User: What is the target, and where does the binder sit?

Expert: It is a PAS domain-containing protein from Pseudomonadota, possibly just one domain of it. The site is mainly a face of beta strands, with adjoining loops and a little helix.

User: Here is the target sequence: MAPVGLLVARRRVVHSYNPAFCQMFGYAPDALVGRSLEQLYPSGSEYEHIGERALCAMQASGTYADERIMRKQDGALFWCHVSGRAIDRADPFAAAVWAFEDISSARPVTAELTARERQIAQLLVTGQSSKLIARALQISPRTVEAHRARLMRKFGVSAMGELIARLMGRH

And the starting minibinder, 78 residues long: GKIELFMKIVKIIIDYGDLKNNDELQKRLIALGKRNGIFKLPEKDLDDFKKEYKKAKSKKDKDEVILDFLEKVVKNAN

Modelled complex:
């Protein structure tokens, strides 16, 4: 059974969540209530950058979805498919409902990556070029290329297509 | 998948004021919930939501009624 974690947040603070969320992230019932969503991210930078993308999308359409690496209470990292919907798209973070699906069986975290490497990995698996990644992360394309090279060394691959396949859980 | 189903349920609840009649909300929620077994929606909670939504005058008050109901849906989901 592939459970779906569910969570209600106000101003990006946790208000309620279901048992599947508890099981997925390793939190006891009610333990996360009143705490920031930031605790679910591997770093504050990831929390901020993904939040900026979610806010823009929710203002435009009321909803946002992606796949990102998230952090359990015990510190373990895993790939997660996340979808959210704002109650009021004019002020999306006033209240939103979030759904989480653990995709680690198909896409395991197999290497220790830095915060920047994880941010680049997230955008690489969507097929974005170094130029687009650089724009999204507000860094130079040269810096993105350096991080791509580090990722390729960590995975022991020499072609970008091979890196993307490994990040997707292939091979 | 299950995320898509849940987000459809959330959207139906958020858009309650745009539905042609109250029976359509109930039919769509029952069909989606039964089809996939994600959660059981007590009729009392749905009836209470409909009553409170009707009482709410402003968009802010209506959004609070929607949020309160969504918290119950989330807590009762598997």

How does it engage the site?

Expert: Through its first and fourth helices. All structures and binding effects here are computed, not measured. Each mutant is built on the best design so far, the incumbent, and compared with it.

User: What happens if the binder changes methionine 7 to asparagine and isoleucine 14 to alanine?

Expert: In the first helix, Met7 lies against the target's Ser83, Gly84 and Ala99, and Ile14 against its Arg85 and Ile87. The mutant ranks far lower. Asn7 hydrogen-bonds to the target's Ser83, while Ala14 hardly reaches its Ile87. One hydrogen bond probably cannot repay the lost nonpolar packing, though neither substitution is tested alone.

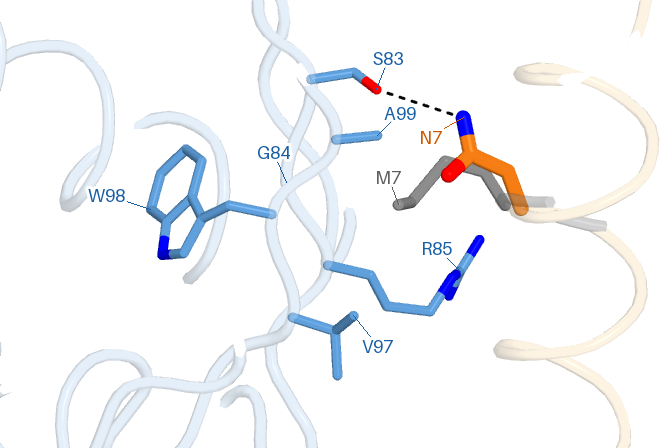
Methionine 7 to asparagine near the target's Ser83, Gly84 and Ala99, with the old side chain gray, the new one orange and target residues blue. In every panel, a dashed line is a polar contact in that particular model; the description keeps to bonds found in a majority of the models.

User: What about aspartate 63 to histidine with lysine 75 to tyrosine?

Expert: Both are in the fourth helix. Asp63 touches the target's Ile87 and sits near its like-charged Asp88, while Lys75 rests on its Ser16. This pair is predicted to bind much more weakly. His63 contacts the target's Ile87 and Asp88, and Tyr75 leaves its Ser16 to graze its Asn18 and Pro19. Removing a repulsion might be expected to help, so the contacts leave so large a drop unexplained.

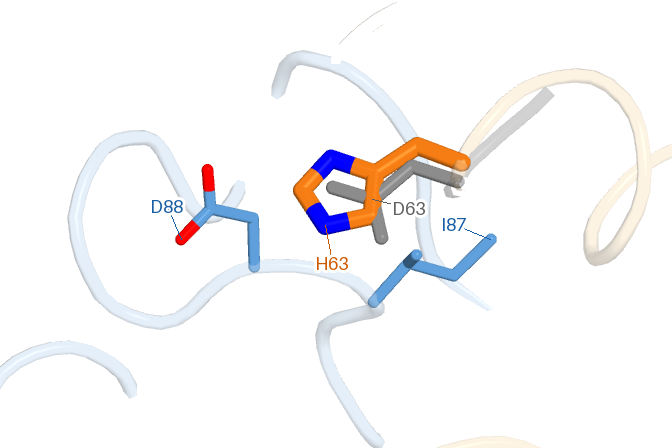
Aspartate 63 to histidine beside the target's Ile87 and Asp88.

User: And leucine 67 to aspartate with glutamate 71 to threonine?

Expert: On that same helix, Leu67 meets the target's Arg10 and Ala95, and Glu71 its Val8. The combination is predicted to be strongly deleterious. Asp67 forms a salt bridge with the target's Arg10 and a hydrogen bond to its His15, and Thr71 touches its Ser16. The old Ala95 and Val8 contacts go, and the binder's Ile3 loses some packing too. Polar gains seem a poor trade for that nonpolar cover.

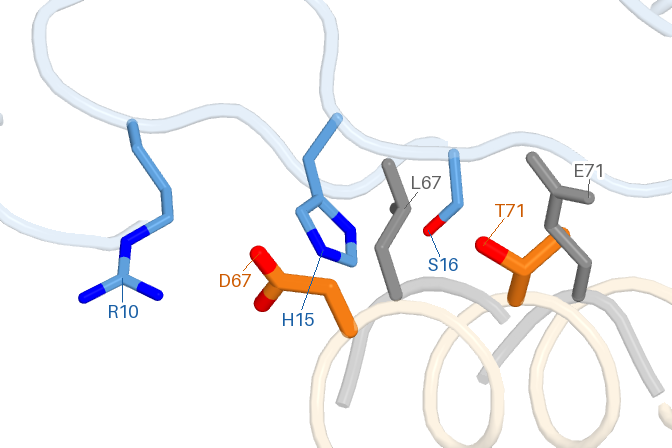
Leucine 67 to aspartate and glutamate 71 to threonine near the target's Arg10, His15 and Ser16, with the old binder laid onto the new pose.

User: How does isoleucine 3 to methionine fare?

Expert: Ile3, early in the first helix, nestles among the target's Val4, His81, Ala99, Phe100 and Glu101. The mutant ranks higher and becomes the incumbent. Met3 keeps the same neighbours, and the binder's Phe6 loses the target's Val97, so the contacts do not explain the gain. A flexible, unbranched chain may simply fit better.

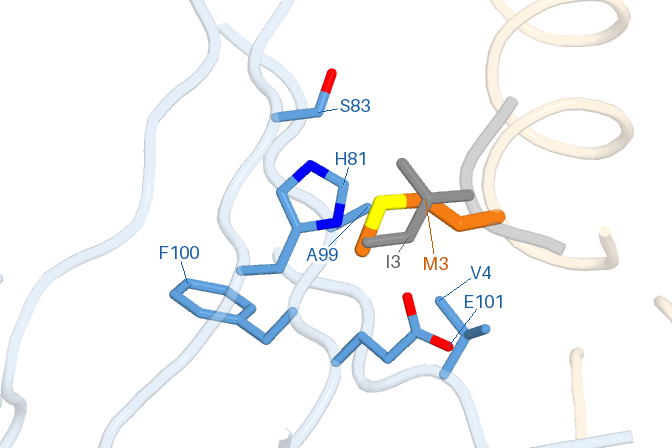
Isoleucine 3 to methionine among the target's Val4, His81, Ala99, Phe100 and Glu101.

User: What of methionine 3 to leucine with valine 74 to phenylalanine?

Expert: Met3 occupies the patch just described, and Val74, late in the fourth helix, touches the target's Leu6, Val8 and Tyr17. Weaker binding is predicted, so Met3 and Val74 stay. Leu3 loses the target's Val4. Phe74 exchanges the target's Tyr17 for its Val97, which the binder's Leu70 no longer touches. Both replacements are hydrophobic, so shape is the likely problem, at either position or both.

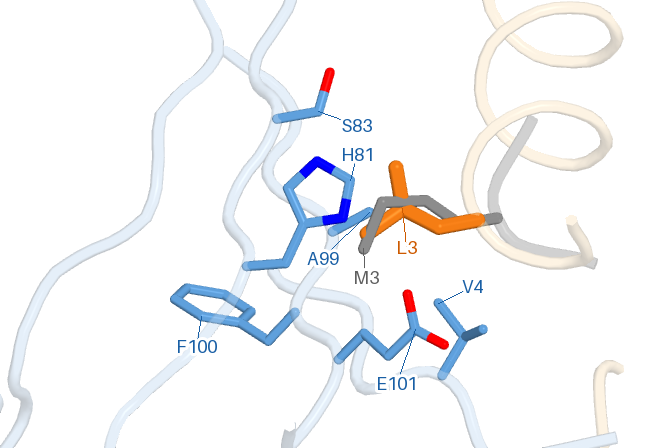
Methionine 3 to leucine near the target's Val4, His81, Ala99 and Phe100.

User: And glutamine 26 to phenylalanine with leucine 67 to valine?

Expert: Gln26, in the second helix, has no lasting target contact, while Leu67 lies on the target's Arg10 and Ala95. This mutant is predicted to bind more tightly and takes over as incumbent. Phe26 stays off the interface, and Val67 adds the target's Ile87. The binder's Asp68 and Glu71 now form salt bridges with the target's Arg10, and Glu71 hydrogen-bonds to its Ser16 through the backbone. A smaller nonpolar residue may let the helix settle closer, but Phe26 could also contribute.

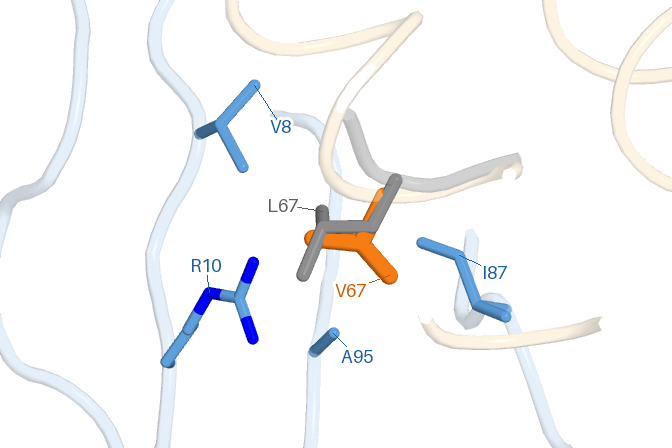
Leucine 67 to valine near the target's Val8, Arg10, Ile87 and Ala95.

User: What does lysine 2 to arginine do?

Expert: Lys2, at the start of the first helix, touches the target's Met1 and Val4. The substitution is predicted to be neutral and is not kept. Arg2 retains only the target's Met1, while the binder's Ala77 gains a backbone hydrogen bond to its Asn18. Either long, positive side chain seems to serve.

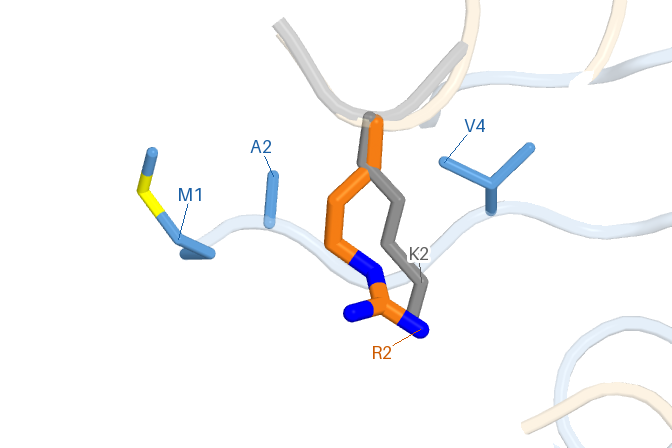
Lysine 2 to arginine beside the target's Met1, Ala2 and Val4.

User: How about asparagine 36 to leucine with valine 67 to alanine?

Expert: Asn36, in the second helix, only brushes the target's Met1, and Val67 contacts its Arg10, Ile87 and Ala95. The mutant ranks about level, leaving the incumbent in place. Leu36 makes no steady contact, and Ala67 only skims valine's partners. The binder's Glu71 gains a hydrogen bond to the target's His15, which may offset the lighter packing.

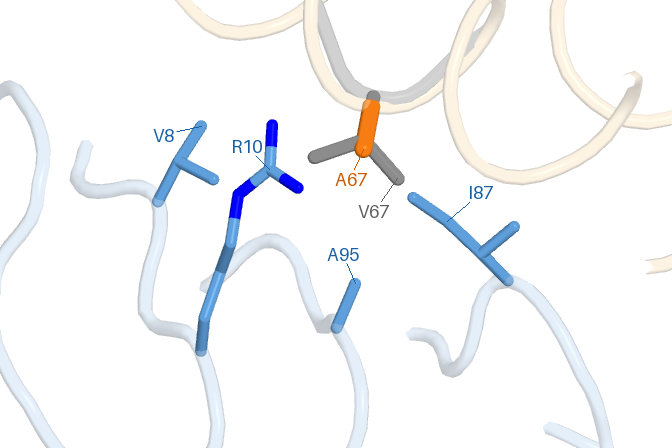
Valine 67 to alanine near the target's Arg10, Ile87 and Ala95.

User: And glutamate 64 to glutamine?

Expert: Glu64, in the fourth helix, forms a salt bridge with the target's Arg10. The substitution is predicted to be deleterious. Gln64 makes only glancing contact with that arginine. Since glutamine is similar in size but uncharged, the missing charge is the likely cause.

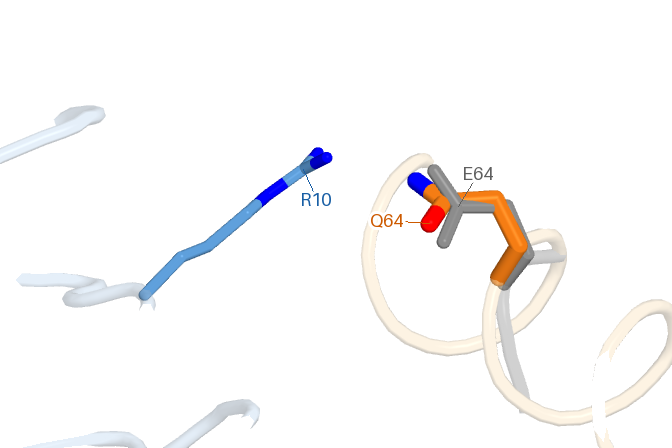
Glutamate 64 to glutamine beside the target's Arg10.

User: What about isoleucine 38 to leucine?

Expert: Ile38 sits in a binder loop without steady target contact. Predicted binding is essentially unchanged, and Ile38 stays. Leu38 just brushes the target's Met1, apparently too lightly to matter.

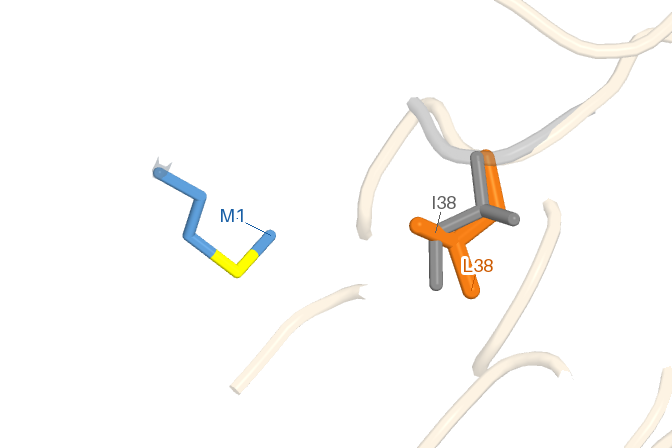
Isoleucine 38 to leucine near the target's Met1.

User: And aspartate 68 to glutamine?

Expert: Asp68, in the fourth helix, also pairs with the target's Arg10. This mutant ranks about the same and is not adopted. Gln68 gives up the salt bridge, while the binder's Phe6 regains the target's Val97. Either that compensates or this bridge matters less than the one from Glu64.

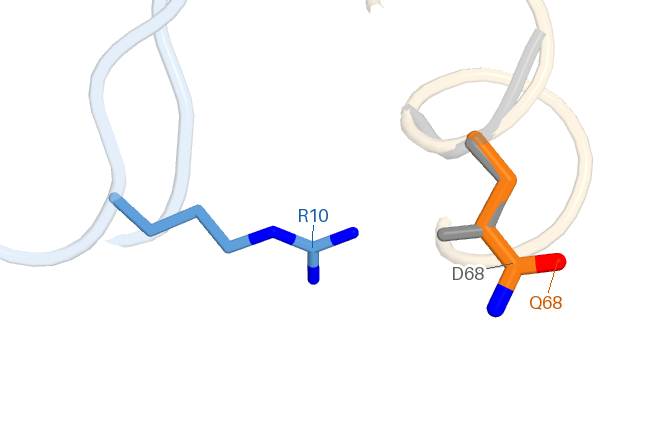
Aspartate 68 to glutamine beside the target's Arg10.

User: What follows from methionine 3 to aspartate with isoleucine 14 to lysine?

Expert: Met3 lies among the target's Val4, His81, Ala99, Phe100 and Glu101, and Ile14 against its Arg85 and Ile87. Much weaker binding is predicted. Asp3 only grazes the target's Val4 and Lys14 its Arg85, and the binder's Val10 loses the target's Val97. Both ends of the helix lose hydrophobic packing, and each new charge may be repelled, by the target's Glu101 and Arg85 respectively.

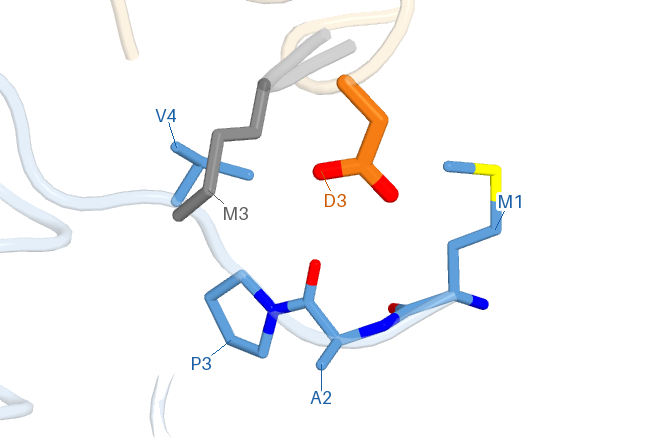
Methionine 3 to aspartate near the target's Met1, Ala2, Pro3 and Val4, with the old binder laid onto the new pose.

User: How does asparagine 78 to glutamine compare?

Expert: Asn78, the binder's terminal residue, lightly touches the target's Asn18 and Ala20. The predicted effect is neutral, so the incumbent stands. Gln78 makes a backbone-to-backbone hydrogen bond with the target's Ala20, which needs no particular side chain and seems to add little.

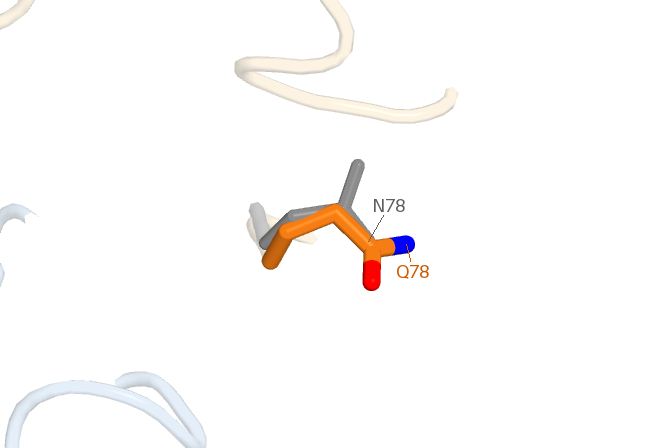
Asparagine 78 to glutamine, with no target residue close enough to be drawn.

User: And glutamate 4 to aspartate?

Expert: Glu4, in the first helix, has only marginal contact with the target's His81. The mutant ranks alongside the incumbent without replacing it. The shorter Asp4 loses that contact, which probably contributes little.

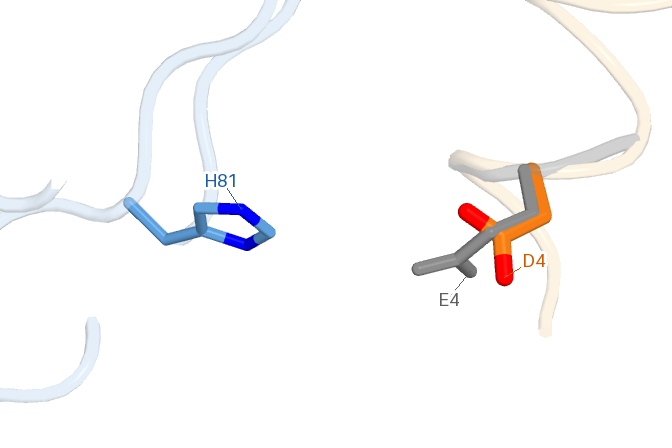
Glutamate 4 to aspartate near the target's His81.

User: What about phenylalanine 6 to arginine with lysine 11 to histidine?

Expert: In the first helix, Phe6 rests on the target's Leu6 and Lys11 on its Arg85. The pair ranks far lower. The pose shifts, Arg6 moves to the target's Pro3 and Val4, and His11 has no steady partner. A charge probably suits the surface around the target's Leu6 poorly, though the loss at Lys11 may share the blame.

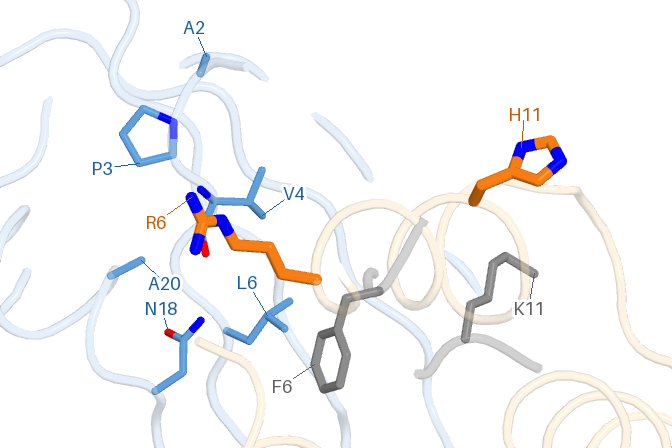
Phenylalanine 6 to arginine and lysine 11 to histidine, with the target's Pro3, Val4 and Leu6 drawn and the old binder laid onto the new pose.

User: And glutamate 64 to valine?

Expert: Glu64 holds its salt bridge to the target's Arg10. This mutant is predicted to bind more weakly. Val64 has no stable target contact, and the binder's Lys75 loses a salt bridge to the target's Asp30. As with glutamine, the result suggests that this position needs its negative charge.

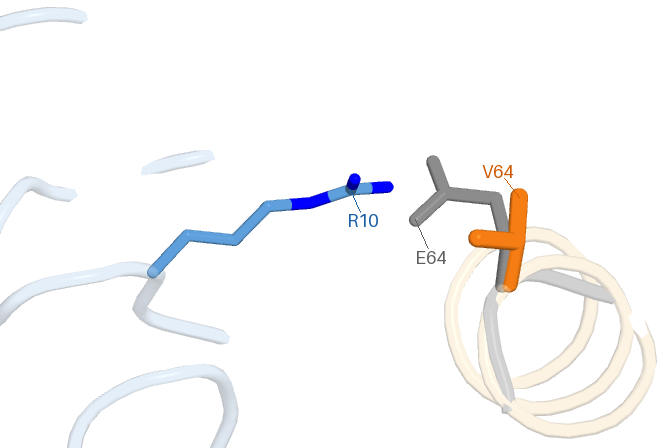
Glutamate 64 to valine near the target's Arg10.

User: What happens with asparagine 36 to histidine and leucine 70 to arginine?

Expert: Asn36 skims the target's Met1, while Leu70, in the fourth helix, sits against its Ile87 and Val97. The mutant ranks far lower. No reliable binding arrangement emerges, so its contacts are unknown. Burying arginine against those hydrophobic residues is a plausible cause, but His36 cannot be excluded.

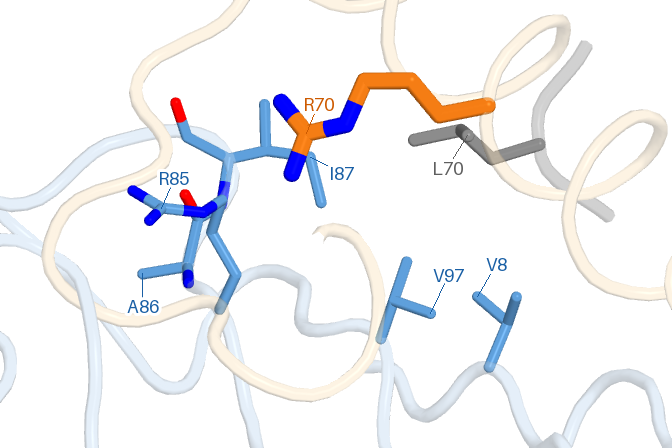
Leucine 70 to arginine near the target's Val8, Ile87 and Val97, with the mutant laid onto the earlier design's pose.

User: Which design is best overall?

Expert: The one carrying isoleucine 3 to methionine, glutamine 26 to phenylalanine and leucine 67 to valine. It ranks higher than the start, and its interface is predicted with confidence.

Its sequence is: GKMELFMKIVKIIIDYGDLKNNDELFKRLIALGKRNGIFKLPEKDLDDFKKEYKKAKSKKDKDEVIVDFLEKVVKNAN

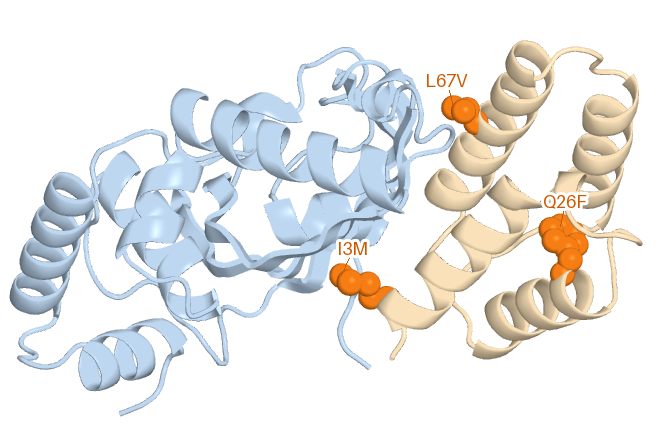
The final complex, with the target pale blue, the binder pale orange and side chains that differ from the start as orange spheres.

User: So what does this target want from a binder?

Expert: The predictions favor two helices presenting nonpolar side chains to its strands. On the binder's first helix, that means methionine at 3 near the target's Ala99 and Phe100, Phe6 on its Leu6, and Met7, Val10 and Ile14 along its Ser83 to Ile87. On the fourth, they favor a small nonpolar residue at 67, Leu70 against the target's Ile87 and Val97, and Val74 by its Leu6 and Val8. Beside this core, the binder's Glu64 should keep its negative charge facing the target's Arg10.

Binder positions 2, 4, 38, 68 and 78 tolerate the modest substitutions tried. The predictions disfavor polar or charged residues in the nonpolar core, even when they add a hydrogen bond or salt bridge, although that evidence comes from paired substitutions and cannot be assigned to single positions.